Side-chain edits to a minibinder against an archaeal DUF2283 protein

The starting design was a helical minibinder of 91 residues, set against a DUF2283 domain-containing protein from unclassified Candidatus Bathyarchaeota. All structures and outcomes here were computed, and experiments might show different binding effects.

Target, possibly one domain of the protein: MAKAKVRMAINPFVAVERALAKAEGKIVAKRISFIDYDEEADVLYVKFKHSKVVDHESLDENGMILASLNEDGEVIGLIIMEASSLVK

Starting design: SLEELLEELKEFAKSREGLSRGIKLLRRIIKALSKSPPEKEIEDLKDEFEEEVEEIEEALGKLEEEFGEDIDESKSAFKFMAKMVLKKLAQ

Backbone model:
């Protein structure tokens, strides 16, 4: 089967997998409900649950990977900076 | 340099397209600050950065009126990253 051309400039599932590995288990793998890649900023937006984002938490030392949090403190998404660097 | 990056940031918060570029620029600033730049350079930039963030947040409010919820997550990320920059500048 020929590989389909990806509309996104990067493979988002690889980027998420490698981002979770860099987070060193702070966030367990979750079912993804939405992915949007901002090519201009090189930022990958990932949602696990459709809920309002009210806060963030950095999952690594330099803010490359952010958790998005709802009012209950639940992690409902990720924001992955420099996402292209994760997929080479 | 940090000073050049801050000057670039001042240009981006005026439009939806600028918000995306501003996020990318904030990431570059955070990376630069992680390399422990001279303490004097950090002190000189702190007050200026705080003023620019306040002006940018006001501009983001106007963008939200025009574009609604479509920019909510990008706006939230921008604000969070700006706070990260302020924390690193205070070190």
């Amino acid at each position: 089967m020929a590989k389909a051309k990806v509309r996104m400039a990067i493979n988002p599932f690889v980027a998420v997998e490698r981002a979770l590995a860099k987070a060193e288990g702070k966030i367990v793998a979750k079912r993804i409900s939405f992915i949007d890649y901002d090519e201009e900023a090189d930022v990958l937006y990932v949602k696990f649950k459709h809920s309002k984002v009210v806060d963030h938490e950095s999952l690594d030392e330099n803010g490359m990977i952010l958790a998005s949090l709802n009012e209950d403190g639940e992690v409902i998404g990720l924001i992955i900076m420099e996402a292209s660097s994760l997929v080479k | 340099s940090l000073e050049e990056l801050l000057e670039e940031l001042k240009e981006f918060a005026k439009s939806r397209e600028g918000l995306s570029r501003g996020i990318k620029l904030l990431r570059r600033i955070i990376k630069a600050l992680s390399k422990s730049p001279p303490e004097k350079e950090i002190e000189d930039l702190k007050d200026e950065f705080e003023e620019e963030v306040e002006e940018i947040e006001e501009a983001l409010g106007k963008l939200e009126e025009e574009f609604g919820e479509d920019i909510d997550e990008s706006k939230s990320a921008f604000k969070f990253m700006a706070k990260m920059v302020l924390k690193k500048l205070a070190q």

The binder met the target's strands and loops through helices 2 and 4. On helix 2, S20 hydrogen-bonded to target D38, R21 formed a salt bridge with target E40, and E17 lay near that same acid. Binder I23 and K24 rested against target M81 and A41, respectively. Binder R27 lay along target M64 and M81, hydrogen-bonded to the backbone of target N62, and joined K31 in pairing with target E82.

On helix 4, E73 lay against target Y45 and I79, while S74 and S76 hydrogen-bonded to target Y45 and H56, respectively. Binder F80 covered target H56, E57 and L66, binder M81 met the target's own M81, and binder M84 touched target G63. Each variant was built from, and compared with, the incumbent, the leading design at that point.

1. F80Q with K88Y made the modelled interaction much weaker. Both sites were on helix 4, where F80 had covered target H56, E57 and L66 and K88 had only grazed target E61 and N62. The variant could not be placed reliably, leaving its contacts unknown. Trading a broad ring for a polar amide was the likelier cause, though the edits were not separated.

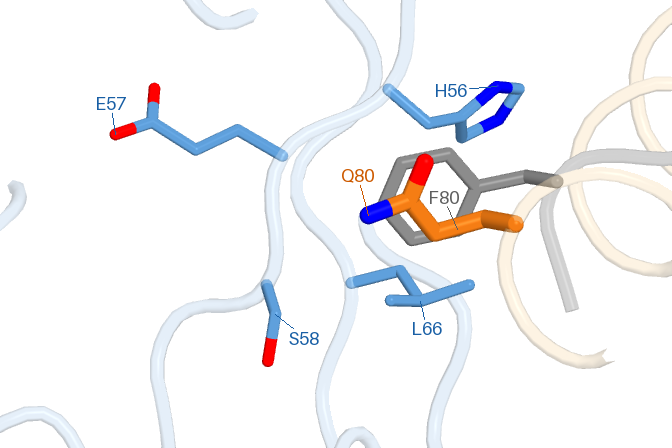
F80Q is shown near target H56, E57, S58 and L66, with the old side chain gray, the new one orange and target residues blue. Only one of the repeated predictions is pictured each time, with dashes for its possible hydrogen bonds; some don't hold up in repeat predictions, and the text doesn't count them.

2. R21I with K24L underperformed in silico. These helix 2 edits replaced long basic side chains, previously against target E40 and A41, with branched hydrocarbons. No dependable binding mode emerged. Removing positive charge beside an acidic loop may have mattered, but neither edit could be singled out.

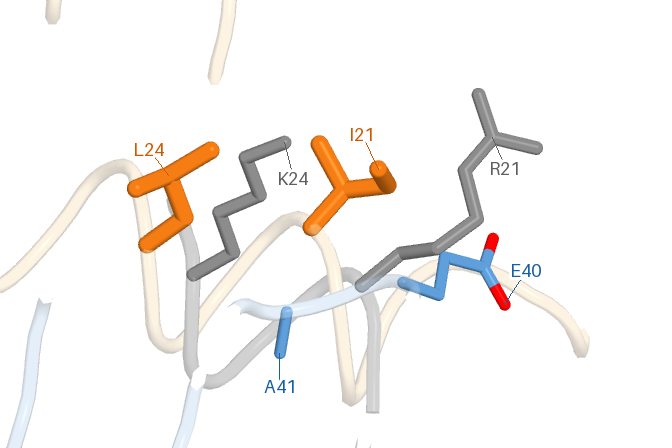
R21I and K24L are shown with target E40 and A41.

3. For S20N with I30A, the predicted effect was strongly negative. On helix 2, S20 had hydrogen-bonded to target D38, while I30 had just brushed target N62. The new arrangement was uncertain. Asparagine might have fitted less well than the small hydroxyl, or alanine might have loosened the binder's own packing.

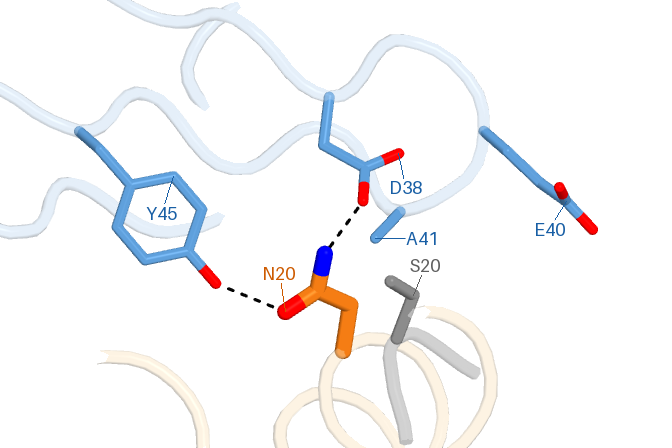
S20N is shown with target D38, E40, A41 and Y45.

4. F80K alone was far inferior by the score. Although the complex was not reliably modelled, this variant isolated the position. A flexible, charged chain presumably could not replace a flat nonpolar ring over target H56 and L66, even with the acidic E57 nearby.

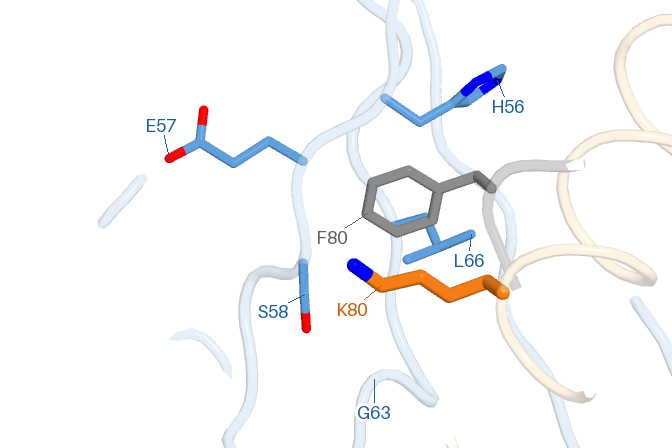
F80K is shown with target H56, E57, S58, G63 and L66.

5. With S74F and A77Y, the modelled interaction weakened sharply. On helix 4, S74 had bonded to target Y45, and A77 had scarcely reached target H56 and I79. The model gave no trustworthy placement, but aromatic rings at both of these formerly small sites may have crowded the helix off the strands.

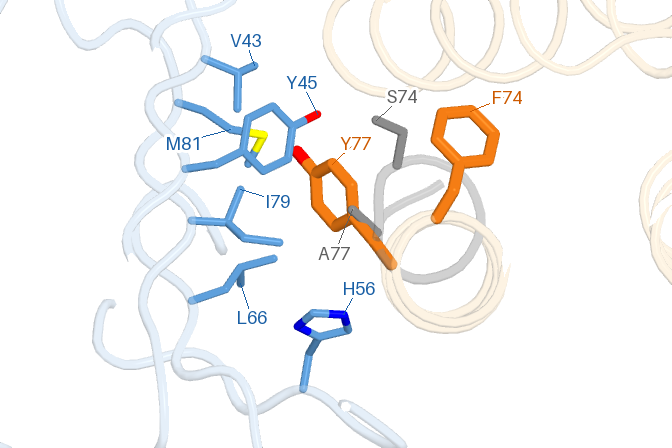
S74F and A77Y are shown with target V43, Y45, H56, L66, I79 and M81.

6. E73Y combined with S74I was inferior by the score. Binder E73 had lain on target Y45 and I79, next to the hydrogen bond from S74. The replacements added bulk and left position 74 unable to make polar contacts through its side chain. With the docking uncertain, the cause remained open.

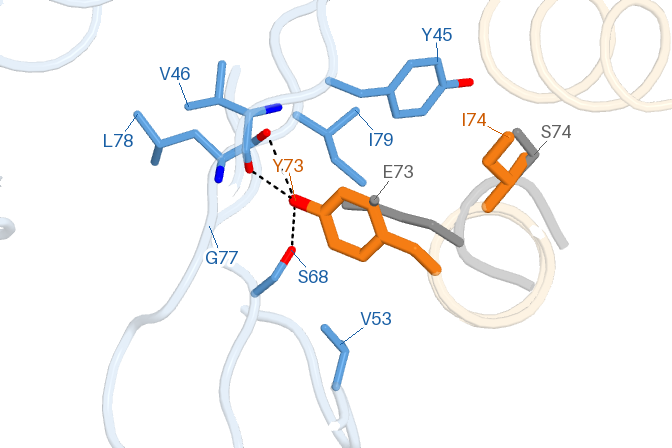
E73Y and S74I are shown with target residues including Y45, S68 and I79.

7. The predicted effect of S20K was negative. Lysine might have seemed suited to target D38, the serine's hydrogen-bond partner, yet no reliable complex resulted. Together with variant 3, this suggested that the site preferred a short side chain to a longer one, even of complementary charge.

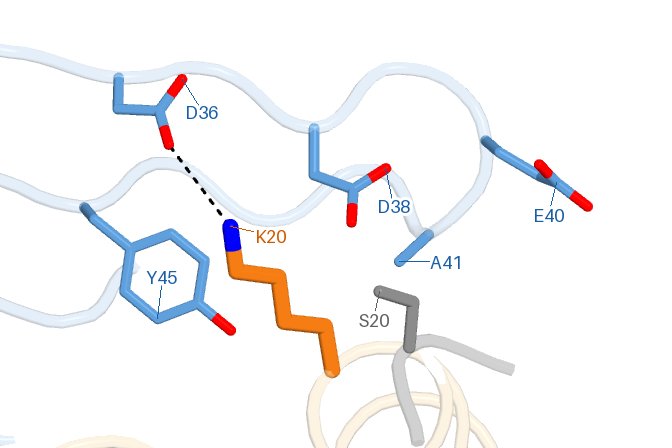
S20K is shown with target D36, D38, E40, A41 and Y45.

8. A77N with M81N underperformed the incumbent in silico. Binder A77 had sat near target H56 and I79, and binder M81 against target M81. The new contacts could not be established. Amides shed water at a cost, which this largely nonpolar patch probably could not repay.

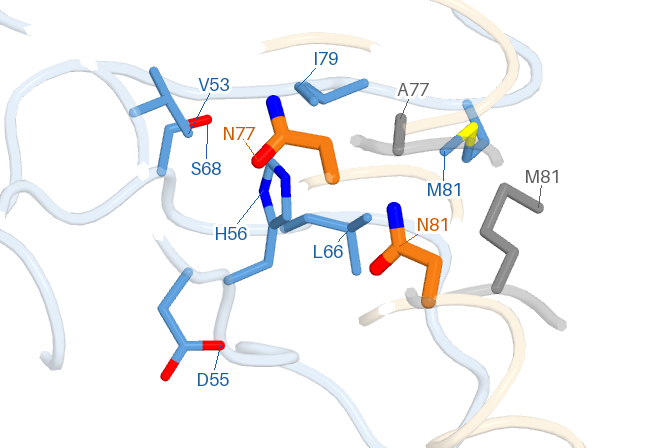
A77N and M81N, with the variant laid onto the earlier design's pose, are shown near target H56, L66, I79 and M81.

9. Pairing A77N with M84L gave a much weaker modelled interaction, again without a credible placement. Binder M84, on helix 4, had rested on target G63, where branched leucine might settle less easily than flexible methionine. A77N had not been tested alone, so the loss could not be apportioned.

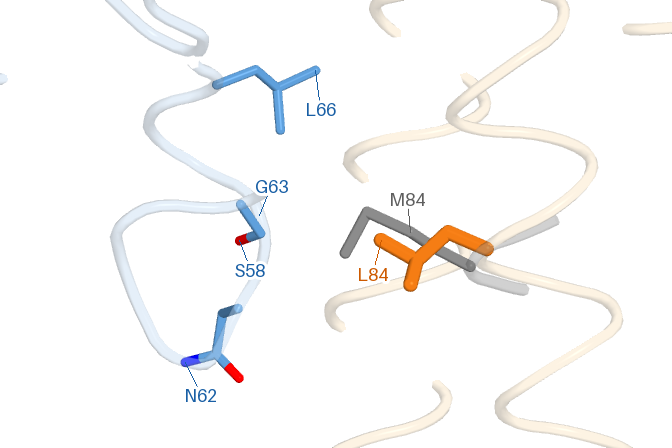
M84L, with the variant laid onto the earlier design's pose, is shown near target S58, N62, G63 and L66.

10. D72E with A77V outperformed the starting design in silico and became the incumbent. Binder loop position 72 made no persistent target contact in either form. V77 sat against target I79, which alanine had hardly reached, and binder S20 gained contact with target E40. A modest nonpolar enlargement, unlike tyrosine or asparagine, plausibly filled the gap, although D72E may have contributed.

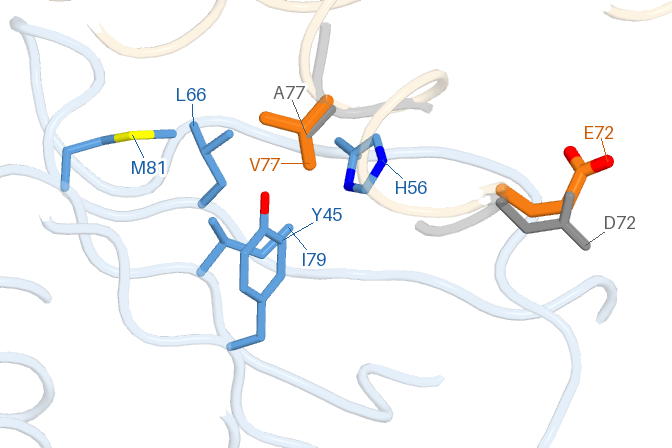
D72E and A77V are shown with target Y45, H56, L66, I79 and M81.

11. K31R with S76A had a strongly negative predicted effect. On helix 2, R31 kept the salt bridge to target E82 but lost lysine's close packing. On helix 4, A76 still touched target H56 but could not hydrogen-bond to it. Binder V77 gained target Y45, while binder K24, S34 and F80 lost contacts with target A41, N62 and E57, respectively. Chemically mild edits thus appeared to have shifted the wider interface.

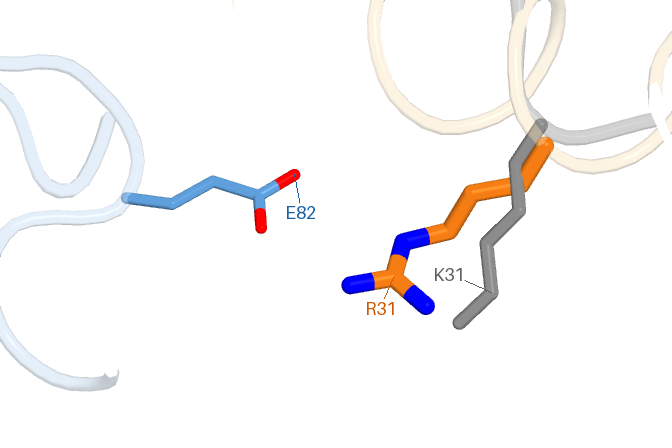
K31R is shown beside target E82, with the old binder laid onto the new pose.

12. S15T with S74K strengthened the modelled interaction, and both edits were carried forward. Binder loop position 15 had no lasting target contact before or after. K74 exchanged serine's hydrogen bond to target Y45 for a salt bridge with target D38, while binder E73 lost its contacts with target S68 and I79. The charge pair was the likely benefit, and one that phenylalanine and isoleucine could not have offered.

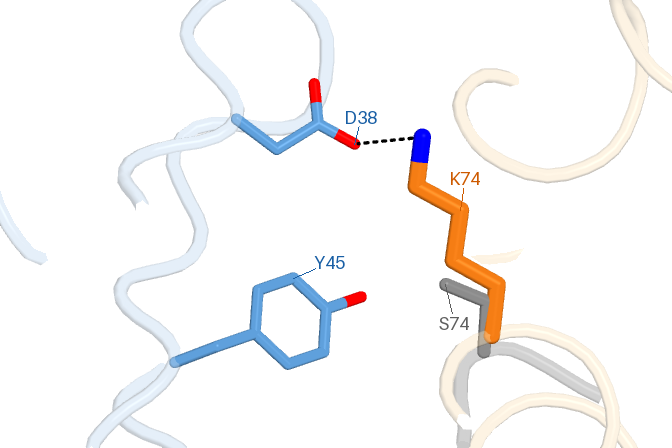
S74K is shown with target D38 and Y45.

13. K31L with F80I underperformed by a wide margin in silico. L31 gave up the salt bridge and only skimmed target E82, while I80 retained target H56 and L66 but not E57. Binder I23 gained target A41 as K24 lost it, and S76 no longer bonded to target H56. Losing either the charge or the ring could have been responsible.

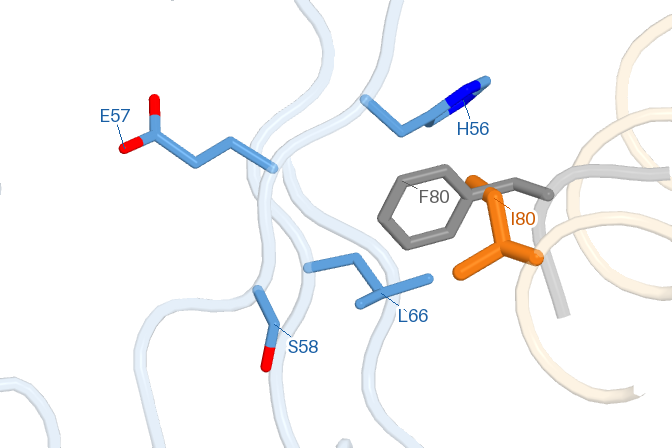
F80I is shown with target H56, E57, S58 and L66.

14. M81A alone weakened the modelled interaction. Alanine was too short to maintain contact with target M81, probably leaving a nonpolar gap. Binder I23, R27 and E73 gained contacts with target A41, the G63 backbone and I79, respectively. However, binder K24 left target A41, R27 packed less against target E82, and S76 lost its bond to target H56.

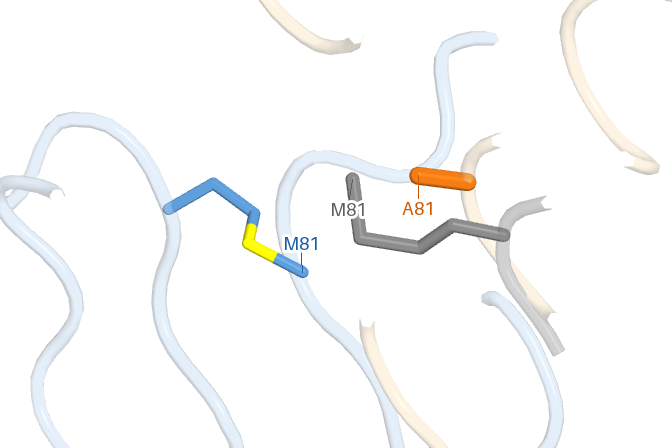
Binder M81A is shown opposite target M81.

15. E73P was superior by the score and became the incumbent. Glutamate had by then formed a salt bridge with target K47 as well as touching target Y45, and proline kept only the latter contact. The contacts alone did not explain the gain. Proline is often accommodated at the start of a helix, as here, and may have stiffened helix 4 while offering Y45 a compact nonpolar ring.

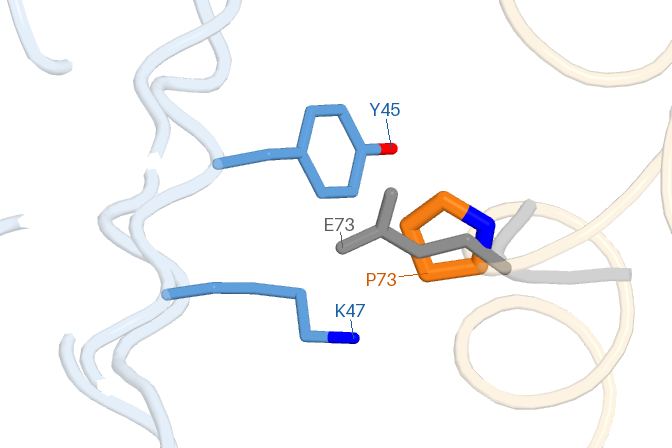
E73P is shown with target Y45 and K47.

16. With E69W and F80L, the modelled interaction became far weaker. Binder loop residue E69 had grazed target K52, and tryptophan found no stable partner. L80 held only target L66, losing H56 and E57. Binder R27 lost target N62 and M81, and K24 moved from target A41 to E40 as I23 reached A41. Leucine apparently covered too little surface, though W69 may have shared the blame.

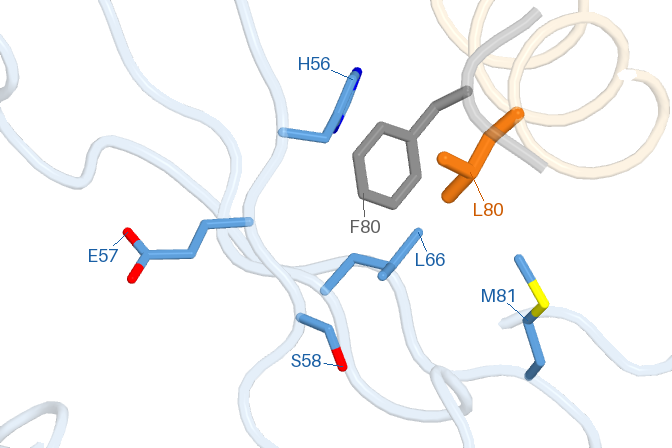
F80L is shown with target H56, E57, S58, L66 and M81.

17. R21M left the modelled interaction essentially unchanged and was not retained. On helix 2, methionine lay against target E40 in place of arginine's salt bridge. That charge pair therefore seemed dispensable, at least when another long, flexible chain took its place.

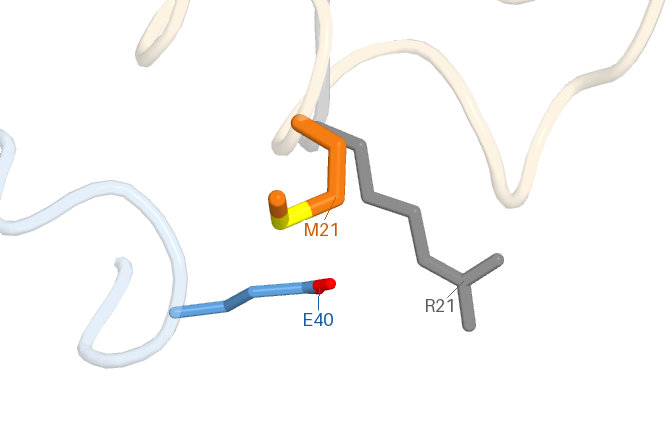
R21M is shown with target E40.

The best design overall was variant 15, which carried S15T, D72E, E73P, S74K and A77V. It was far superior to the start by the score, and its interface was predicted with confidence.

Final design: SLEELLEELKEFAKTREGLSRGIKLLRRIIKALSKSPPEKEIEDLKDEFEEEVEEIEEALGKLEEEFGEDIEPKKSVFKFMAKMVLKKLAQ

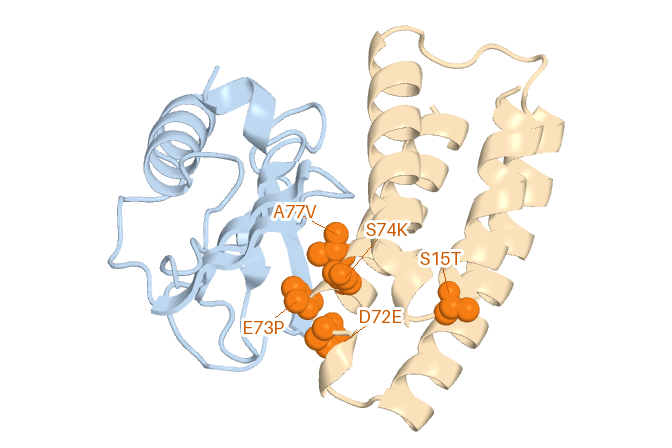
The whole final complex is shown with the target pale blue, the binder pale orange and side chains that differ from the start as orange spheres.

The predictions favored a binder that covered the target's nonpolar strand surface and met the surrounding acids with suitable polar groups. On helix 4, they favored an aromatic ring at 80 over target H56, E57 and L66, a long nonpolar chain at 81 against target M81, and valine at 77 against target I79. Proline at 73 suited target Y45, and lysine at 74 reached target D38. On helix 2, they favored a small hydroxyl at 20 for target D38, with R27 and K31 kept against target E82, whereas position 21 accepted arginine or methionine. Binder S76 and S34 added hydrogen bonds to target H56 and N62.

The models disfavored every tested replacement of binder F80, shortening of binder M81, and longer side chains at 20. With less certainty, because the edits came in pairs, they also argued against polar or aromatic residues at 77, bulky hydrophobic residues at 74, and changes to binder K31 or S76.